# Shaping a nanobody against a Bacteroidales peptidase

A glutamate stood out from a strand of the target, a peptidase from Bacteroidales, placing a negative charge between a hydrophobic patch and the basic side chains of a helix. A nanobody was modelled over this site and mutated, and each variant was compared with the best design so far, called the working design. All structures were computed, and each outcome describes a predicted shift in binding that was never measured.

Target sequence: MISHLWKVTAKKAVGKVAKGMEVEVVKSGTTAKPVIKEIEEAFKRKYGISLISGCSLANFDMVEVK

Starting nanobody: QVQLQESGGGLVQAGGSLRLSCAASGIESSIDPAAWYRQTPGKQRERIAIILSDGRTYYVDSVKGRFTISRDDAKNTMYLQMNSLIPEDTAVYYCNLLTFGRGGYDEFWGRGTQVTVSS

Backbone model:
């Protein structure tokens, strides 16, 4: 099964997330981009913070690491 | 400035074990995501193990349960413990470090270390 590693960067400050904060998301067996739940889990693990209610993918830049 | 140096490769009998090391120098932070890749002649380089900045690890199915990626932040060194080796594990193994960069990421690679598993 192929794993896809994504680097996710906050485009602007939103809630407790500062502009430029970065997390990683791994997607196994799919080329789909990270979803908000996966990004929130990553921020929680790395920084101990949750995303605000209604936070959308538009707040993030996402780049797959090939 | 960033330099990665692998060690610990060599020839080993099937069923044996090896521990690969990847020493990093010229880095400001040891929390960056890192990975081990391997490559056999004529094939694309394959990412086989990942350790994320938050410590989570991921493995391809062919090594899961046999290989363990780990990191010693005090030594700026990443490891790959390889157990229950089989001839199909024969490859050049590369360590890889990702650092955050403007608009993307920077990758750094070691020179590679050969692992050969004989039957």
């Amino acid at each position: 099964m192929i794993s896809h590693l994504w680097k996710v960067t906050a485009k602007k400050a939103v809630g407790k997330v500062a502009k430029g904060m970065e997390v990683e998301v791994v997607k196994s067996g799919t080329t789909a981009k990270p979803v908000i739940k996966e990004i929130e889990e990553a921020f929680k693990r790395k920084y101990g913070i949750s995303l605000i209610s209604g936070c959308s993918l538009a707040n993030f830049d996402m780049v797959e690491v090939k | 400035q960033v330099q990665l140096q692998e060690s610990g490769g060599g020839l080993v009998q099937a069923g044996g074990s090896l521990r690969l090391s990847c020493a990093a120098s010229g880095i400001e932070s040891s929390i960056d995501p890192a990975a081990w890749y391997r490559q056999t002649p004529g094939k694309q380089r394959e990412r086989i193990a990942i350790i994320l900045s938050d410590g989570r690890t991921y493995y391809v199915d062919s090594v899961k349960g046999r290989f363990t990626i780990s990191r010693d932040d005090a030594k700026n060194t990443m490891y790959l413990q390889m157990n229950s080796l089989i001839p199909e594990d024969t490859a050049v193994y590369y360590c890889n470090l990702l650092t955050f960069g403007r608009g993307g990421y920077d990758e750094f690679w070691g020179r590679g270390t050969q692992v050969t598993v004989s039957s």

Residues are numbered sequentially along each chain, without an antibody numbering scheme. The glutamate was target Glu24, hydrogen-bonded to Ser53 in the binder's CDR2 loop. That loop also reached target Val26, Arg45 and Lys46, while CDR3 covered target Lys7, Glu22, Val63 and Val65.

## The CDR2 and CDR3 footprints

The first variant combined I50Y with F100R and was far less likely to bind, by the model. Binder Ile50 had only grazed target Leu5 and Val26, whereas Phe100 had rested against target Lys7 and Glu22. The variant could not be placed reliably, and the effects of added bulk and a new charge could not be separated.

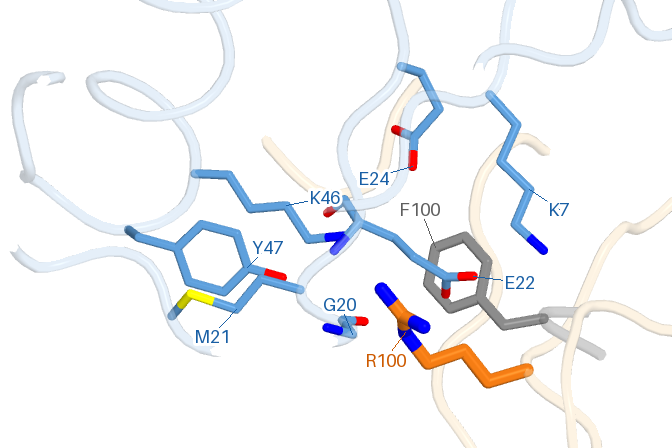
F100R is overlaid on the earlier pose near target Lys7, Glu22 and Glu24, with the old side chain gray, the new one orange and target residues blue. These views use one predicted model apiece and draw its polar contacts as dashes; the text follows the consensus of the predictions, so the two can differ.

Pairing L98W with E107Q in CDR3 brought a large predicted loss. Binder Leu98 had packed against target Val65, and Glu107 had lain at the fringe of target Val65 and Lys66. Tryptophan may have been too large, but there was no dependable pose to confirm it.

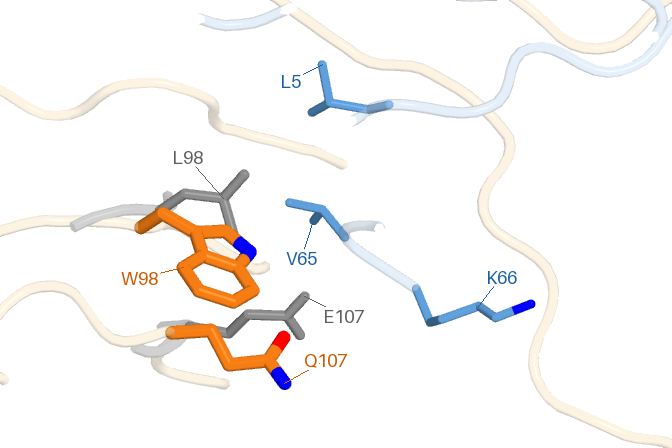
L98W and E107Q appear with target Leu5, Val65 and Lys66.

D54N in CDR2 was predicted to impair binding. Binder Asp54 had sat against target Arg45 and Lys46, both positively charged. The variant's placement was uncertain, but asparagine keeps roughly the same shape, so the missing negative charge was a plausible cause.

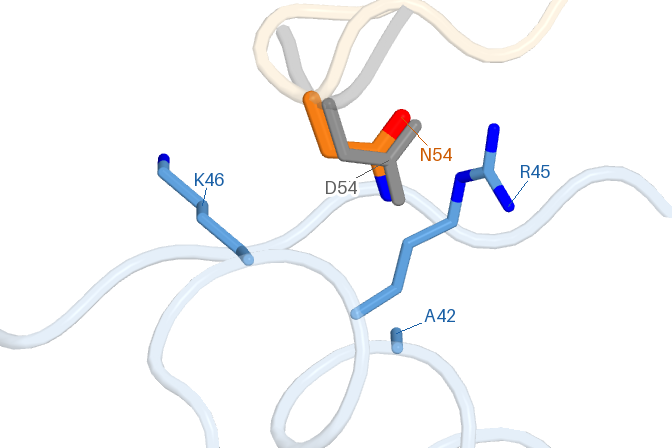
D54N is shown beside target Ala42, Arg45 and Lys46.

L98M was far inferior by the score. Methionine is hydrophobic like leucine, yet no trustworthy pose emerged. A longer, more flexible chain perhaps fitted against target Val65 less well than a compact, branched one.

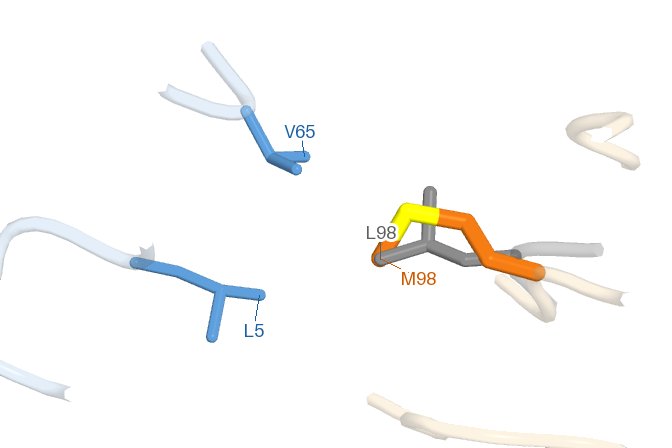
L98M is superimposed on the earlier pose, with target Leu5 and Val65.

## Around target Glu24, Arg45 and Lys7

Together, P33V in CDR1 and R56F in CDR2 gave a predicted gain, and both entered the working design. Binder Val33 kept proline's contact with target Glu24 and also reached target Leu5. Binder Phe56 gave up arginine's hydrogen bond to the Glu24 backbone, but still lay against target Arg45, now without two positive charges side by side. Either added hydrophobic packing or relief of repulsion could have been responsible.

Elsewhere, binder Arg47 and Asp61 lost hydrogen bonds to the backbones of target Val65 and Met1, respectively, and binder Asp32 came close to the like charge of Glu24.

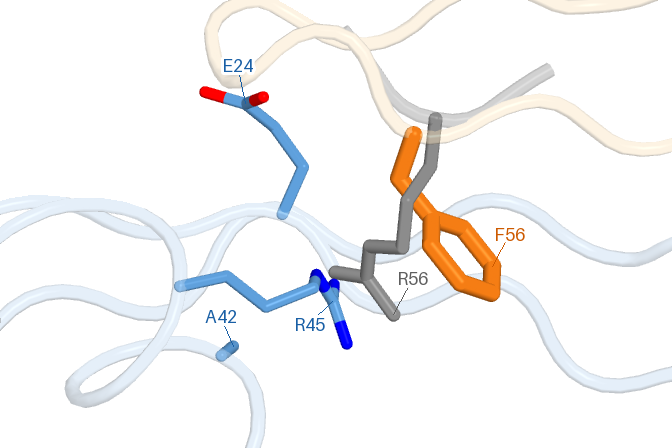
R56F is drawn with target Glu24, Ala42 and Arg45.

S53N made the nanobody much less likely to bind, by the model. Binder Ser53 had hydrogen-bonded to target Glu24 through its backbone, and to Glu24 and Lys46 through its hydroxyl. The variant had no reliable pose, but the larger amide probably could not reproduce that close arrangement.

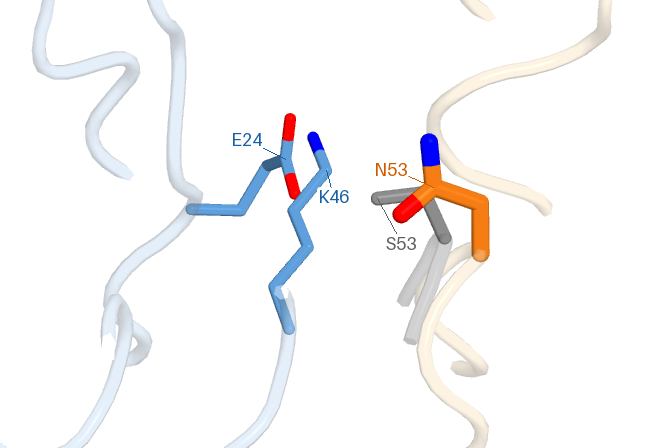
S53N appears next to target Glu24 and Lys46.

G104S in CDR3 left predicted binding about the same and was not kept. The backbone of binder Gly104 had hydrogen-bonded to target Lys7, which serine only brushed. That particular bond therefore seemed dispensable.

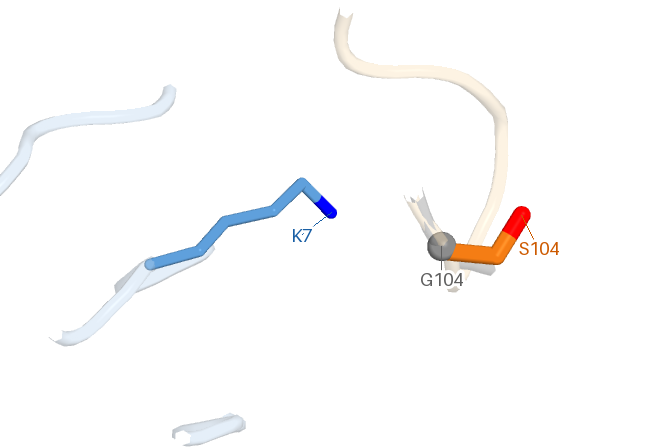
G104S is shown with target Lys7.

The combination of D32K and S53D was predicted to impair binding severely. Lysine removed a negative charge near target Glu24, but aspartate introduced another in place of the hydrogen-bonding serine. Repulsion at position 53 was a reasonable suspect, although the double mutation and an uncertain pose left this open.

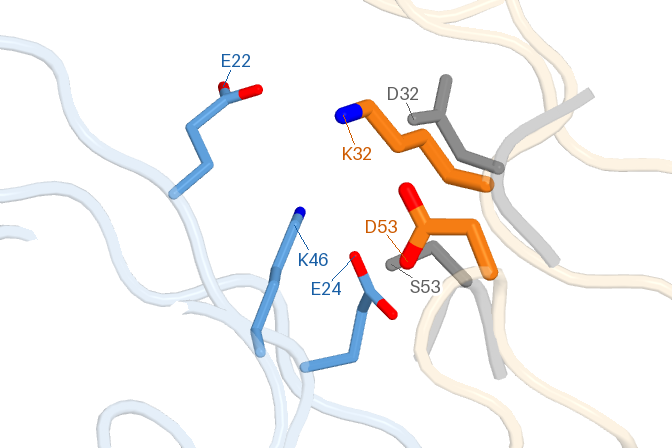
S53D and D32K are laid onto the earlier pose near target Glu22, Glu24 and Lys46.

A large predicted loss followed D54T. In the working design, binder Asp54 formed a salt bridge with target Arg45. Threonine still touched Arg45 and Lys46 but could not pair with their charge, and neighbouring binder Ser53 lost its backbone hydrogen bond to target Glu24. Read alongside D54N, this suggested that the helix favored an acidic partner.

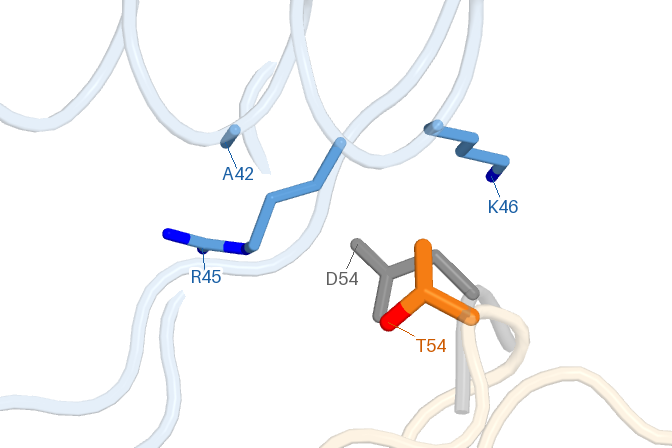
D54T is drawn beside target Ala42, Arg45 and Lys46.

## CDR3 and the target's C-terminal end

The variant carrying F100K and E107D was much inferior by the score. Binder Phe100 had spread across target Lys7, Glu22 and Glu24, while Glu107 scarcely reached target Lys66. The new contacts could not be established. Both variants that traded this ring for a positive side chain had fared badly despite the nearby glutamates, though each carried another mutation.

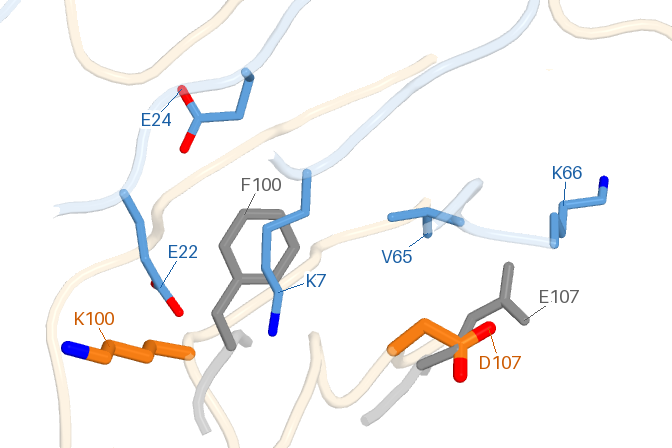
F100K and E107D appear with target Lys7, Glu22, Glu24, Val65 and Lys66.

With G103W, the design was less likely to bind, by the model. Binder Gly103 had been marginally in touch with target Lys7, and tryptophan found no lasting contact. The loop may have needed glycine's backbone freedom.

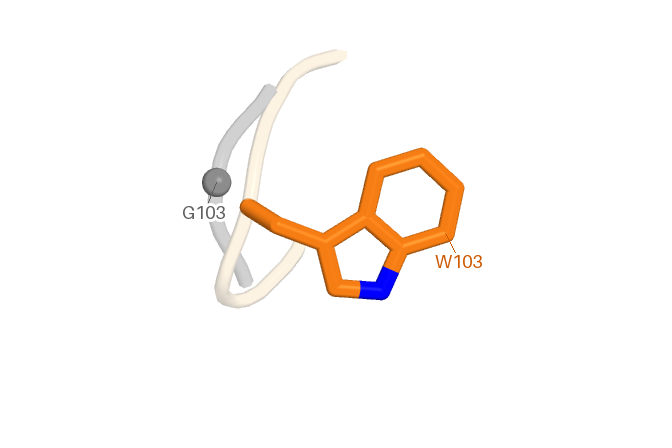
G103W is shown with no target residue near enough to draw.

E107Q alone was predicted to improve binding and joined the working design. Where glutamate had hardly met target Lys66, binder Gln107 hydrogen-bonded to its backbone. An amide can donate a hydrogen bond and a carboxylate cannot, which may explain the gain. In hindsight, L98W was the likelier cause of the earlier paired loss, although the background had since changed.

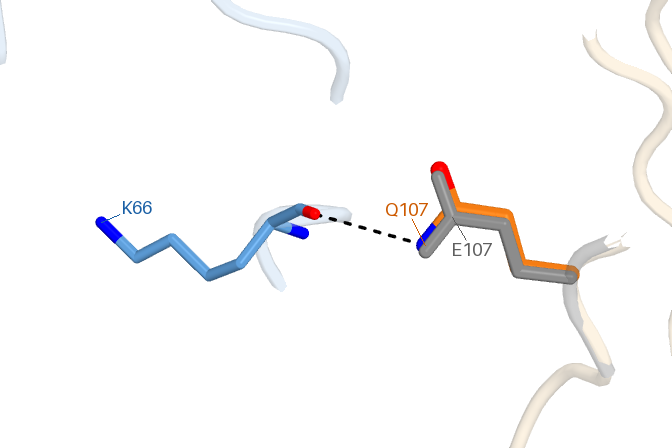
E107Q is drawn next to target Lys66.

## The loops over target Leu5, Lys7 and Glu24

Introducing S53N with G103D produced a large predicted loss. Binder Asn53 only skimmed target Glu24 and Lys46, without serine's hydrogen bonds, and Asp103 made no stable contact where glycine had grazed target Lys7. Binder Val33 lost its packing against Glu24, and binder Asp54 came near that like charge. At target Val26, binder Phe56 gained contact as Leu52 lost it. Since S53N had been damaging alone, it could have accounted for much of this.

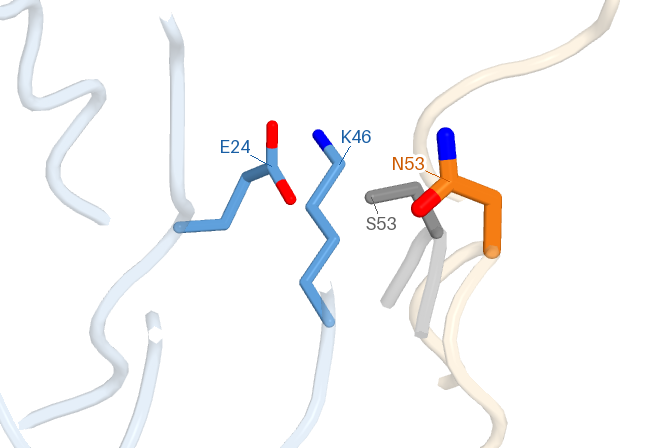
S53N is shown with target Glu24 and Lys46.

V33K plus Y105N was far inferior by the score. Binder Lys33 stayed against target Glu24 but lost valine's contact with Leu5, and no salt bridge appeared. Binder Tyr105 had packed against target Val65 and hydrogen-bonded to the Lys66 backbone, whereas asparagine held neither.

The surroundings also shifted. Binder Leu98 moved from target Val65 to Leu5, Gly101 lost its bond to target Lys7, and framework Tyr37 and Arg47 gained bonds to the target's C-terminal backbone. These new contacts apparently did not compensate.

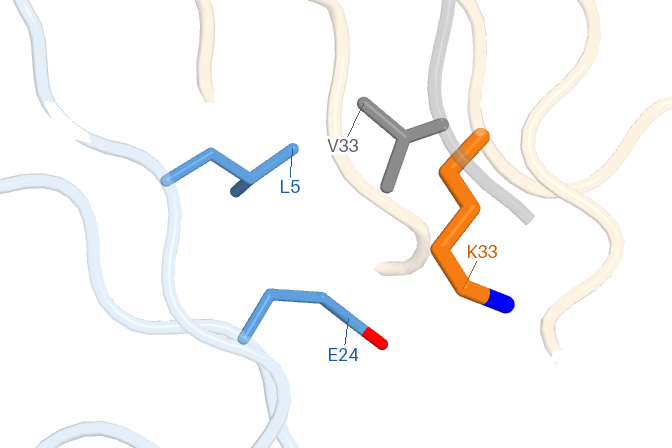
V33K appears beside target Leu5 and Glu24.

E28S with G101R made no appreciable difference to predicted binding, and neither was retained. Binder position 28 had no persistent target contact before or after. Position 101 bonded to target Lys7 through its backbone, which arginine could also do.

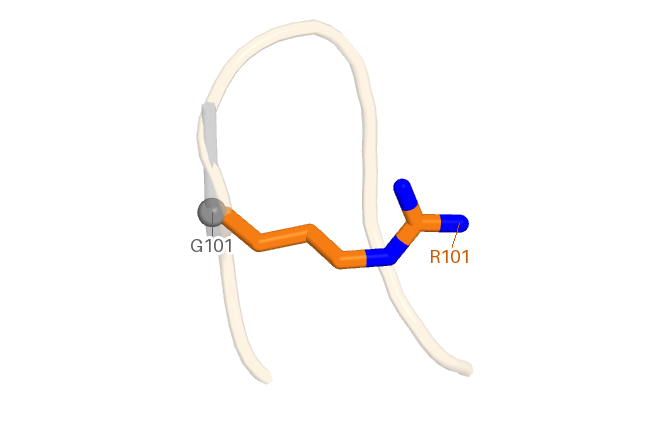
G101R is shown without target residues, as none was close enough to draw.

V33D was predicted to impair binding greatly. Binder Asp33 still touched target Glu24, now acid against acid, and no longer reached Leu5. Binder Ser53 lost its hydrogen bonds to Glu24, and Ile50 its packing against target Val26. A single misplaced charge seemed able to unsettle the adjacent loop.

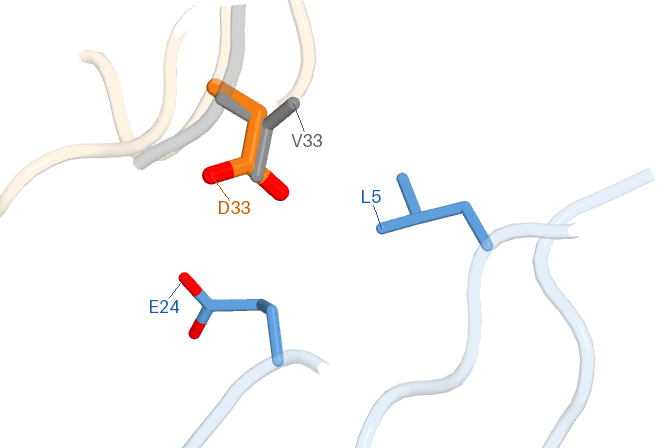
V33D is drawn with target Leu5 and Glu24.

## CDR3 between target Val65 and Lys7

L98I was superior by the score and was carried forward. Isoleucine packed against target Val65 as leucine had, while binder Phe100 exchanged its contact with target Glu22 for one with Val65. Moving the branch nearer the backbone may have tightened this hydrophobic cluster. Given the methionine and tryptophan variants, shape appeared to matter beyond hydrophobicity.

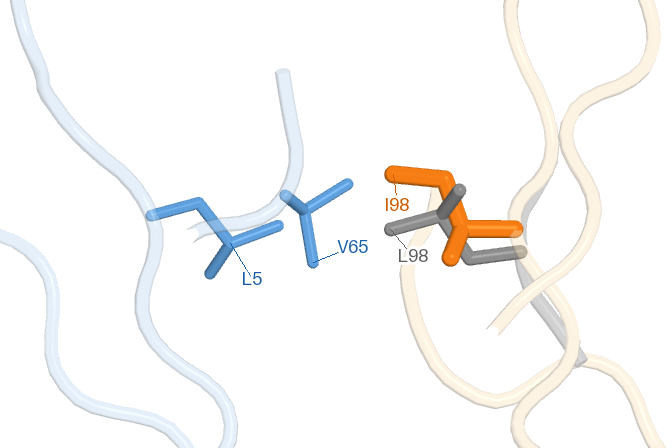
L98I appears with target Leu5 and Val65.

G101R alone was essentially neutral by the score, so glycine stayed. The backbone hydrogen bond to target Lys7 again survived, although binder Phe100 lost its contact with target Val65. That contact alone was thus unlikely to explain the gain from L98I.

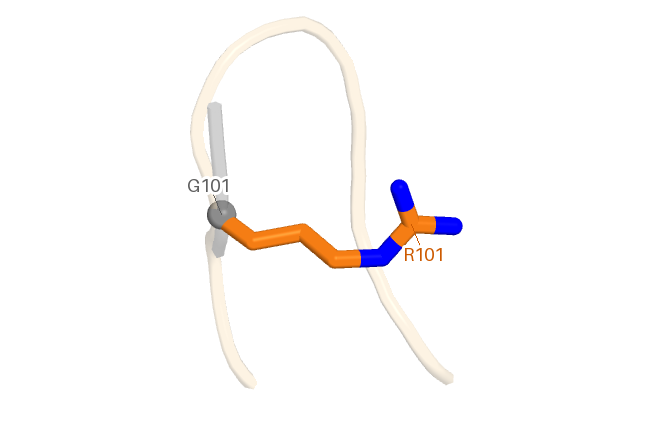
G101R is pictured with no target residue within drawing range.

## The interface as a whole

The best design carried P33V, R56F, L98I and E107Q. It was far more likely to bind than the starting nanobody, by the model, and its interface was predicted with confidence.

Final nanobody: QVQLQESGGGLVQAGGSLRLSCAASGIESSIDVAAWYRQTPGKQRERIAIILSDGFTYYVDSVKGRFTISRDDAKNTMYLQMNSLIPEDTAVYYCNLITFGRGGYDQFWGRGTQVTVSS

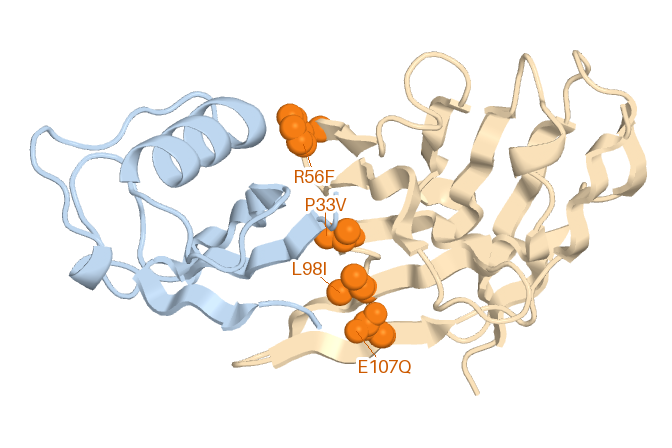
The final complex is shown with the target pale blue, the binder pale orange and the side chains that differ from the start as orange spheres.

Around target Glu24 and the helix, the predictions favored a small hydroxyl at binder position 53, bridging Glu24 and Lys46, and an aspartate at 54 to pair with Arg45. They also favored a small hydrophobic residue at 33 and an uncharged aromatic at 56, though these were gained only as a pair. Around target Val65 and Lys66, they preferred isoleucine at binder position 98 and a hydrogen-bond-donating glutamine at 107. Keeping the aromatic rings at 100 and 105 was supported less directly, by double mutations.

The changes tried at binder positions 28, 101 and 104 offered no predicted benefit. The predictions argued against enlarging Ser53, neutralizing Asp54, placing an acid at 33, adding bulk at 103, or putting a long or bulky side chain at 98.